The target was an iron-sulfur cluster biosynthesis family protein from Bacillaceae.

Target sequence: MNIYITESAETELLSRRPELTSNLLLIKFDIDGCGCVVSGVSKLIEVKEISEGEELLLCNSKCLKVAVQTQYKWAYDNTIIIEYSTTAKMFQLKSPNEMLNPRMMFVPLV

Starting antibody Fv, numbered sequentially along each chain: VH: QVQLVQSGAEVAKPGTSVKLSCKASGYTSTRSVAQWVKQRPGQGLEWIGTINPNNGYVGYAQKFQGKATLTADKSSKTVYMHLSSLASEDSAVYYCARFNPLQLSSMLYWGQGTSVTVSS VL: DIVMTQSHLSMSTSLGDPVSITCKASQDIKSLVAWYQQKPGQSPRRLIYSASNRDIGVPDRFTGSGAGTDFTFTISSVQAEDLAVYYCQQLYNLPYTFGGGTKLEIK

The two are predicted to dock like this:
């Protein structure tokens, strides 16, 4: 399983958080939300290190590292894509054949 | 909308095998996986296994390891379950369902079930 | 494997009365439980996903609650068409196990 980060996504991420050259990104299936309208969607979360049950993906970026939750890996395509839509001003999670999350929230470290 | 159509009822002799099919008509997300569920007469639902046609992953409950084999034909939007070495305890209705495990808010679809009867 | 336990095999209620069906997981599954209705001779139907979210077209009388290990499915005012068996299913880790089912009988 590998991940491709587009140029627009890499530029936007590093512009918002230069610290991502030292930190990591985690694609997290968010089930611990407030129990409001939208639960069970992916988020892009900045973390300092990966935890047990998380694993790094093969990534095209030389600057960014991306991990996923191992328990959900079986449900993803072999290749997934992080995009930033300059038109929508939103990060997106895609596969080669389908939009996975058209409005993927980026959650930086505080 | 999406409909799942399962193959017709099966009557089989002990020690033989059967292959059940579950075909999606209409649009199906490429994120959609299939799960198979067994229900014996008057009994509860029992999870058999799952197949992800997009990456080829197959997973089984321990009880069905070696009993059930899941395959998919992505071009025909069809998933299959092969049941081997049939015995009386394999007499059941078998359901397929399709859903997105990464977006549970999306629709879940069930097939109508296929009855398998293993005659003694 | 995660064991899902529905402690009541059957429950009797009167039309218009509330009923609650419980499900207990053998480990923390966060909110990753679904509730299914199965009417006689029919395929299962998902009513609730992620513990508390109603599927499209599911009437407001059906609600779900809980997190961690303890989950509750509630029908606020039971109707005649609610005669069914109700199952919980965890979707936290494979294998995605079901509870044993609770049959709702209407007096």
């Amino acid at each position: 399983m590998n991940i491709y980060i587009t140029e627009s996504a890499e530029t936007e991420l590093l512009s918002r958080r230069p610290e991502l050259t030292s930190n990591l990104l985690l694609i997290k299936f968010d089930i611990d939300g407030c129990g409001c309208v939208v639960s069970g969607v992916s988020k892009l979360i900045e973390v300092k290190e990966i935890s047990e049950g998380e694993e790094l993906l093969l990534c095209n970026s030389k600057c960014l590292k991306v991990a996923v939750q191992t328990q959900y890996k079986w449900a993803y395509d072999n290749t997934i894509i992080i995009e930033y839509s300059t038109t929508a001003k939103m990060f997106q999670l895609k596969s080669p054949n389908e939009m996975l999350n058209p409005r993927m929230m980026f959650v930086p470290l505080v | 909308q999406v409909q799942l159509v399962q193959s017709g009822a099966e009557v089989a002799k002990p020690g033989t095998s059967v292959k059940l099919s579950c075909k999606a008509s209409g649009y199906t997300s490429t994120r959609s996986v299939a799960q198979w569920v067994k229900q014996r007469p008057g009994q509860g639902l029992e999870w058999i296994g799952t197949i992800n046609p997009n990456n080829g992953y197959v997973g089984y409950a321990q009880k069905f390891q070696g009993k059930a084999t899941l395959t998919a034909d992505k071009s025909s939007k069809t998933v299959y379950m092969h049941l081997s070495s049939l015995a009386s305890e394999d007499s059941a209705v078998y359901y397929c369902a399709r859903f997105n495990p990464l977006q549970l808010s999306s629709m879940l679809y069930w097939g109508q079930g296929t009855s398998v009867t293993v005659s003694s | 494997d995660i064991v899902m336990t529905q402690s009541h095999l059957s429950m009797s209620t009167s039309l218009g009365d509330p009923v609650s069906i419980t499900c207990k997981a053998s480990q923390d599954i966060k909110s990753l439980v679904a509730w299914y209705q199965q009417k006689p001779g029919q395929s299962p139907r998902r009513l609730i996903y992620s513990a508390s979210n109603r599927d499209i077209g599911v009437p407001d009388r059906f609600t779900g609650s809980g997190a961690g290990t303890d989950f509750t499915f509630t029908i606020s005012s039971v109707q005649a068409e609610d005669l069914a068996v109700y199952y919980c299913q965890q979707l936290y880790n494979l294998p995605y196990t079901f509870g044993g089912g609770t049959k709702l009988e209407i007096k």

All structures and binding changes described here were predicted by computation, and none was observed experimentally.

The first mutant combined Q to R at VH position 103 with L to I at VL position 94, and the calculation was indifferent to it. In CDR-H3, the longer arginine came near target V41 and P102 in addition to F29, G40 and L100, but touched them only lightly. In CDR-L3, isoleucine packed against target W74 as leucine had. The starting design remained the parent.

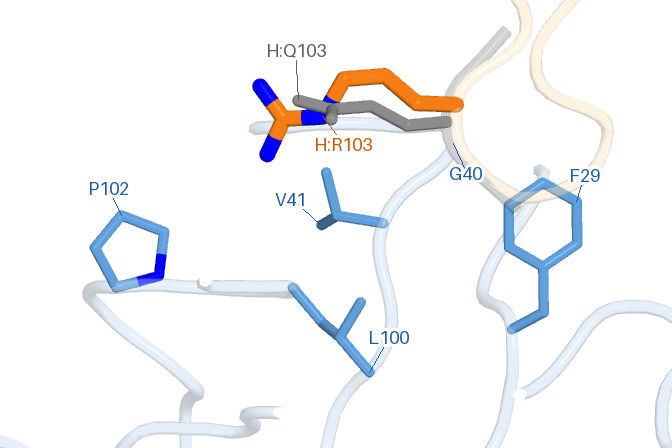
Q to R at VH position 103 near target F29, G40, V41, L100 and P102, with the old side chain gray, the new one orange and the target blue. Each close-up shows one of several predicted models, with close polar atoms joined by dashes; the text follows the consensus of the predictions, so the two can differ.

Changing T to N at VH position 30 and R to K at VH position 31, both in CDR-H1, left predicted binding about the same. Both residues lost their hydrogen bonds to target E98, and lysine did not reproduce arginine's salt bridge with target D77, although it still rested against E98 and L100. These polar contacts apparently contributed little net benefit. The parent was kept.

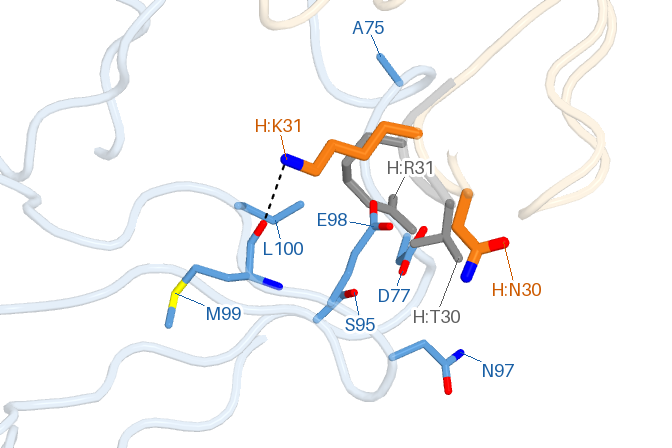
T to N at VH position 30 and R to K at VH position 31, with target D77, N97, E98 and L100.

P to M at VH position 101 was neither favored nor disfavored. Methionine preserved this CDR-H3 residue's packing on target W74 and A75 and extended to Y72, while neighboring VH L102 lost its own contact with Y72. Contacts also formed elsewhere with target F29 and W74, but the rearrangement brought no net advantage and was not retained.

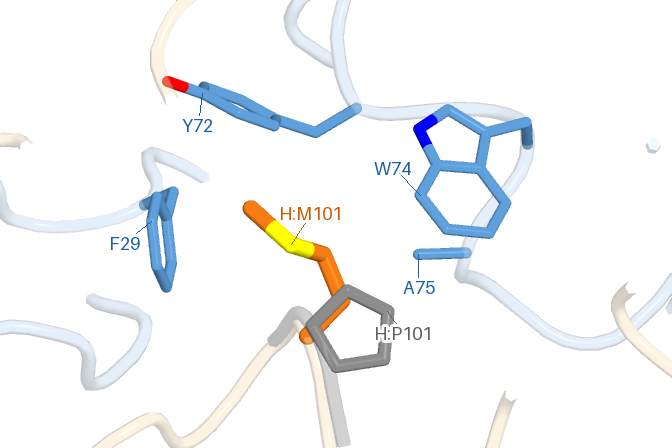
P to M at VH position 101, with target F29, Y72, W74 and A75.

The calculation favored L to P at VH position 104 together with Y to L at VL position 96. VH L104 had only grazed target G40, whereas proline packed against F29, as VL L32 now did too. In CDR-L3, the smaller leucine gave up most of tyrosine's contact with target W74. Proline may have stiffened CDR-H3 in a shape suited to the hydrophobic surface at F29, although neither mutation was tested alone. This mutant became the parent.

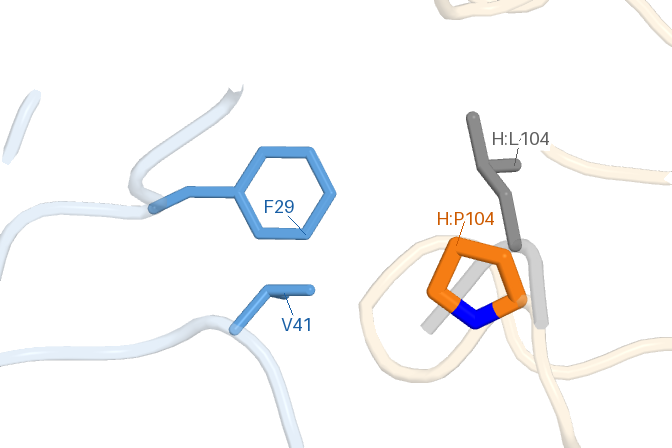
L to P at VH position 104, with target F29 and V41.

R to N at VH position 31, paired with Q to L at VH position 103, was also favored. Asparagine stayed against target E98 and hydrogen-bonded through its side chain, where arginine had used its backbone. Leucine lay loosely beside target M99 and L100, a nonpolar setting that plausibly suited it better than glutamine. Elsewhere, VH N55 gained a hydrogen bond to the target K73 backbone, and VL K30 and L32 shifted from target I31 to D30. The benefit could not be assigned to either mutation, and both were carried forward.

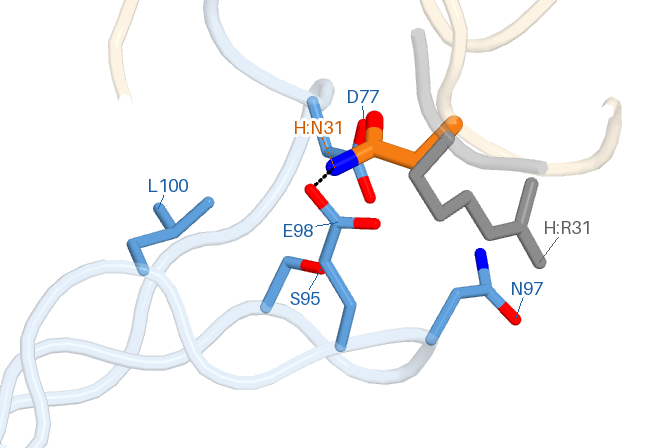
R to N at VH position 31, with target D77, N97, E98 and L100.

A single mutation, Y to L at VL position 92, was favored by the calculation. Tyrosine had packed against target D30 and hydrogen-bonded to it, with backbone bonds to Q71 and Y72, whereas leucine merely brushed F29 and Y72. The gains lay elsewhere, chiefly at VH L102, which formed a backbone-to-backbone hydrogen bond with target V41 and packed on L100. Removing the bulky ring may have let CDR-H3 settle more closely, outweighing the lost bonds. This mutant became the parent.

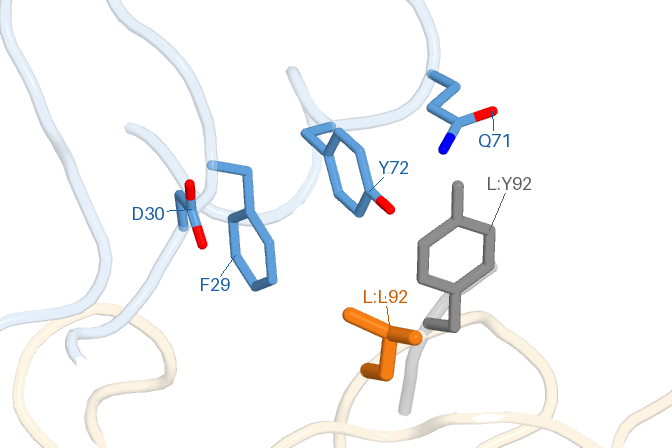
Y to L at VL position 92, with target F29, D30, Q71 and Y72.

Y to L at VH position 57 with S to I at VH position 105 made no appreciable difference to the calculation. Leucine in CDR-H2 maintained tyrosine's contact with target W74 and added K73. Isoleucine in CDR-H3 packed on target V37 and V38, where serine had scarcely reached V38. VH V33, however, lost contact with target W74. The added hydrophobic packing yielded no overall gain, and the parent stood.

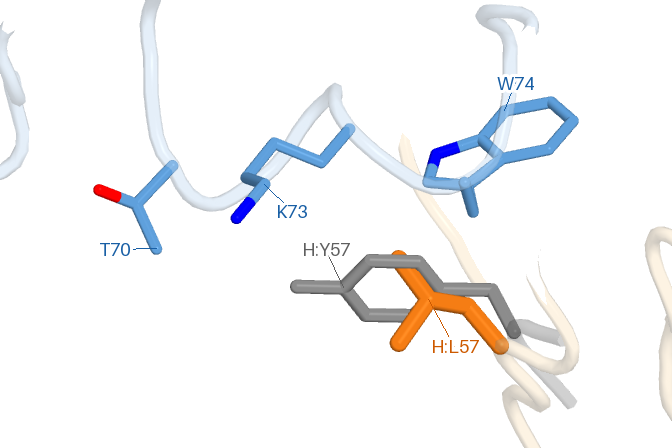
Y to L at VH position 57, with target T70, K73 and W74.

The mutant carrying T to D at VH position 30 and S to D at VH position 106 was strongly disfavored. Neither original residue had a persistent target contact. VH D30 hydrogen-bonded to target N97, but VH D106 placed a negative charge near target E98. The pose shifted, the contacts of VH L102 and P104 with target V41 disappeared, and the salt bridge between VL K30 and target D30 broke. Charge repulsion was a plausible cause, though it was not isolated. Both mutations were discarded.

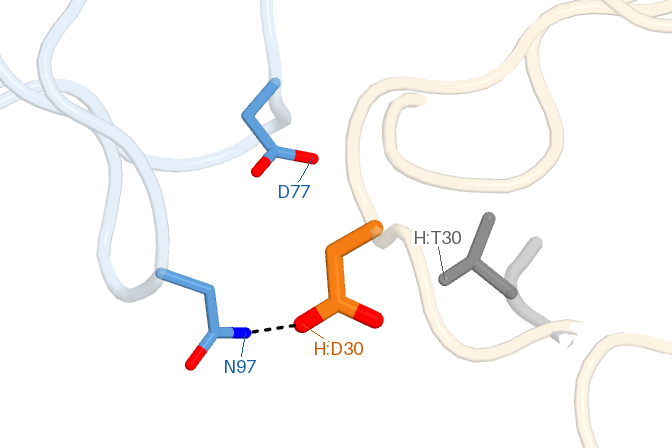
T to D at VH position 30, with target D77 and N97 and the old binder superimposed on the new pose.

On its own, S to I at VH position 105 was heavily disfavored by the calculation. Serine's light contact with target V38 vanished, and this time isoleucine found no stable partner. The CDR-H3 contacts with target V41 and the VL K30 salt bridge were again lost. The branched side chain may have disturbed the loop, but the contacts did not explain why it had been tolerated alongside VH L57. Serine was retained.

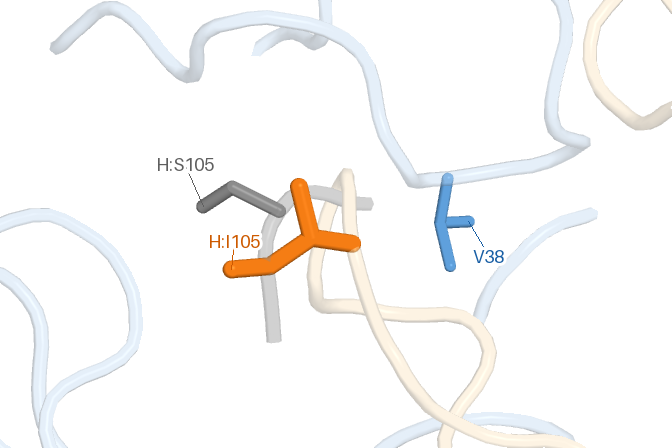
S to I at VH position 105, with target V38.

N to T at VL position 93 was strongly disfavored as well. The CDR-L3 asparagine had hydrogen-bonded to target Y72, while threonine made only glancing contact with Q71 and Y72. No other contact changed, suggesting that the shorter side chain, although polar, could not reproduce an important bond. The parent was unchanged.

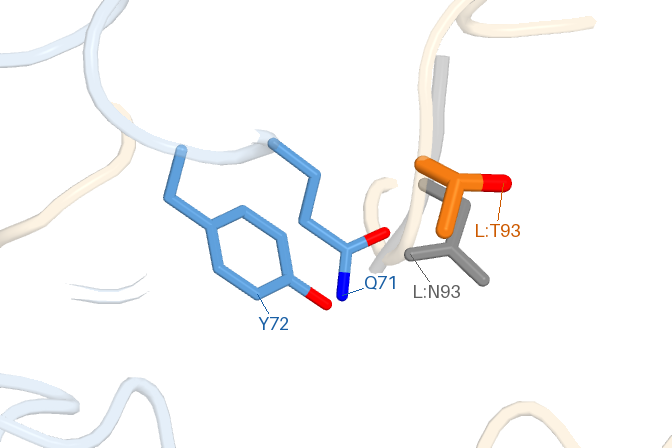
N to T at VL position 93, with target Q71 and Y72.

The calculation likewise disfavored N to G at VL position 93 by a wide margin. Without a side chain, the position lost its bond to target Y72 and made no lasting contact. VL K30 also lost its salt bridge, and VL L32 came away from target V41. Both replacements thus pointed to a need for the reach and hydrogen bonding of asparagine, which was kept.

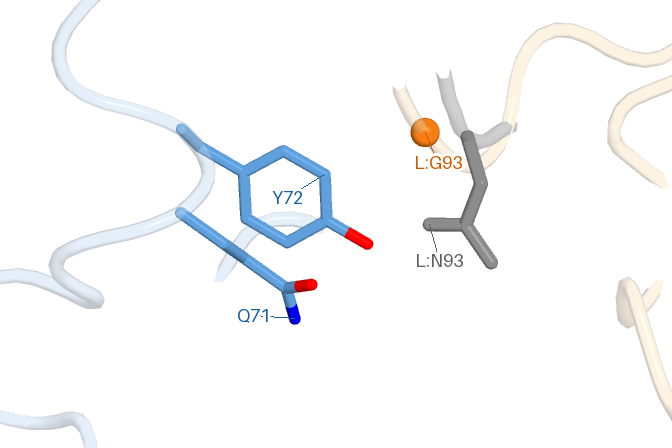
N to G at VL position 93, with target Q71 and Y72.

Y to H at VH position 57 plus L to V at VL position 94 was disfavored. Both new residues still packed against target W74, and histidine also touched K73, so no lost contact accounted for the outcome. A more polar ring or a shorter aliphatic side chain may have covered the tryptophan less effectively. Neither mutation was adopted.

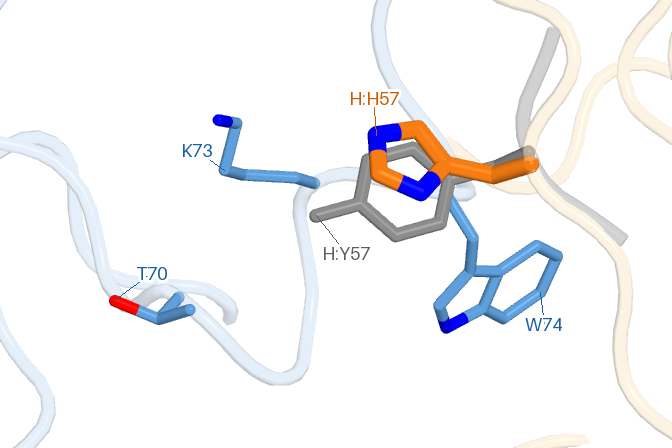
Y to H at VH position 57, with target T70, K73 and W74.

P to M at VH position 101, retested in the current parent, was strongly disfavored. Methionine held target W74 but lost proline's contact with A75. Adjacent VH L102 lost its backbone bond to target V41 and its packing on L100, and VL L32 also left V41. The same mutation had been neutral before the VH L102 contacts formed, suggesting that proline now supported the loop shape they required. It was retained.

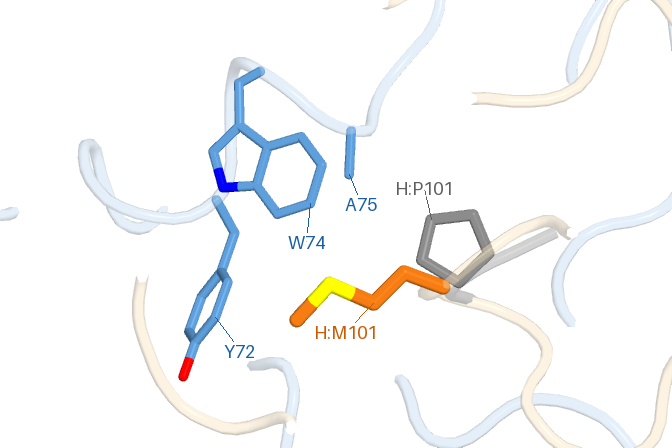
P to M at VH position 101, with target Y72, W74 and A75.

The calculation disfavored N to S at VH position 54 combined with the reversion of L to Y at VL position 92. Serine in CDR-H2 lay against target D77 as asparagine had. Tyrosine regained its backbone bond to target Q71, and earlier VH contacts with W74 returned, but VH L102 lost its hold on V41 and L100 and the VL K30 salt bridge broke. This largely undid the earlier rearrangement, implicating tyrosine without excluding an effect of serine. The parent was kept.

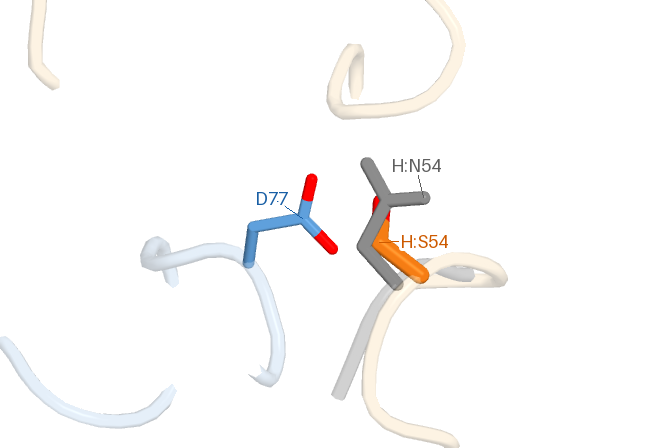
N to S at VH position 54, with target D77.

L to V at VL position 32 was strongly disfavored by the calculation. Leucine in CDR-L1 had spanned target I31 and V41, whereas valine reached only I31, and the nearby VL K30 salt bridge was lost. Added contacts from VH T50 and N55 to target W74 did not compensate. Side-chain length appeared to matter here, and leucine was retained.

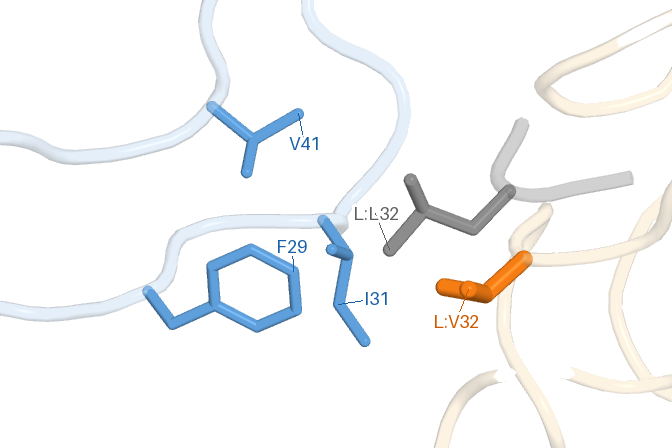
L to V at VL position 32, with target F29, I31 and V41.

The best design was therefore the parent obtained with Y to L at VL position 92. It also carried N31, L103 and P104 in VH and L96 in VL. The calculation strongly favored it over the starting design and modelled its interface with confidence.

Final sequence: VH: QVQLVQSGAEVAKPGTSVKLSCKASGYTSTNSVAQWVKQRPGQGLEWIGTINPNNGYVGYAQKFQGKATLTADKSSKTVYMHLSSLASEDSAVYYCARFNPLLPSSMLYWGQGTSVTVSS VL: DIVMTQSHLSMSTSLGDPVSITCKASQDIKSLVAWYQQKPGQSPRRLIYSASNRDIGVPDRFTGSGAGTDFTFTISSVQAEDLAVYYCQQLLNLPLTFGGGTKLEIK

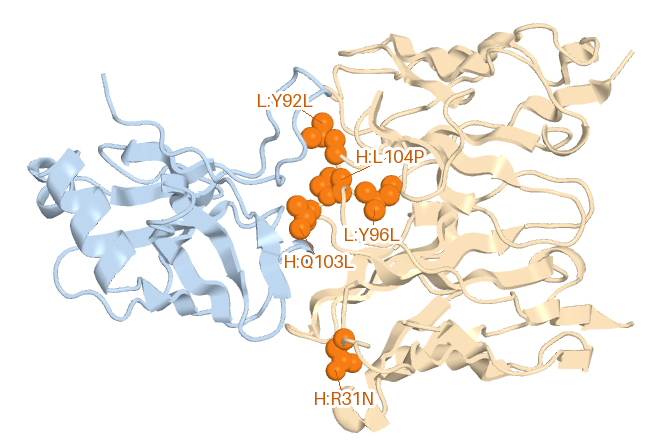
The final complex, with the target pale blue, the binder pale orange and side chains differing from the start shown as orange spheres.

Overall, the predictions favored nonpolar packing on two parts of the target. The helical W74 was enclosed by VH V33, Y57 and P101 and VL L94. The surface formed by target F29, I31, V41, L100 and P102 received VH L102, L103 and P104 and a full-length leucine at VL position 32. Favored features also included a CDR-H3 shape that allowed the backbone bond from VH L102 to target V41, and leucine rather than tyrosine at VL position 92.

Polar contacts bordered this packing. Asparagine was preferred at VL position 93, where it bonded to target Y72, and the positive charge of VL K30 paired with target D30. VH N52 and N55 bonded to the backbone around target W74, and VH N100 to target E98 and M99, although these residues were not varied.

The predictions argued against shortening VL L32 or N93, replacing VH P101 with methionine once the V41 bond had formed, introducing isoleucine alone at VH position 105 and, less certainly, placing an acidic residue near target E98. Extra contacts with target W74 did not make up for a weakened hold on V41 and D30.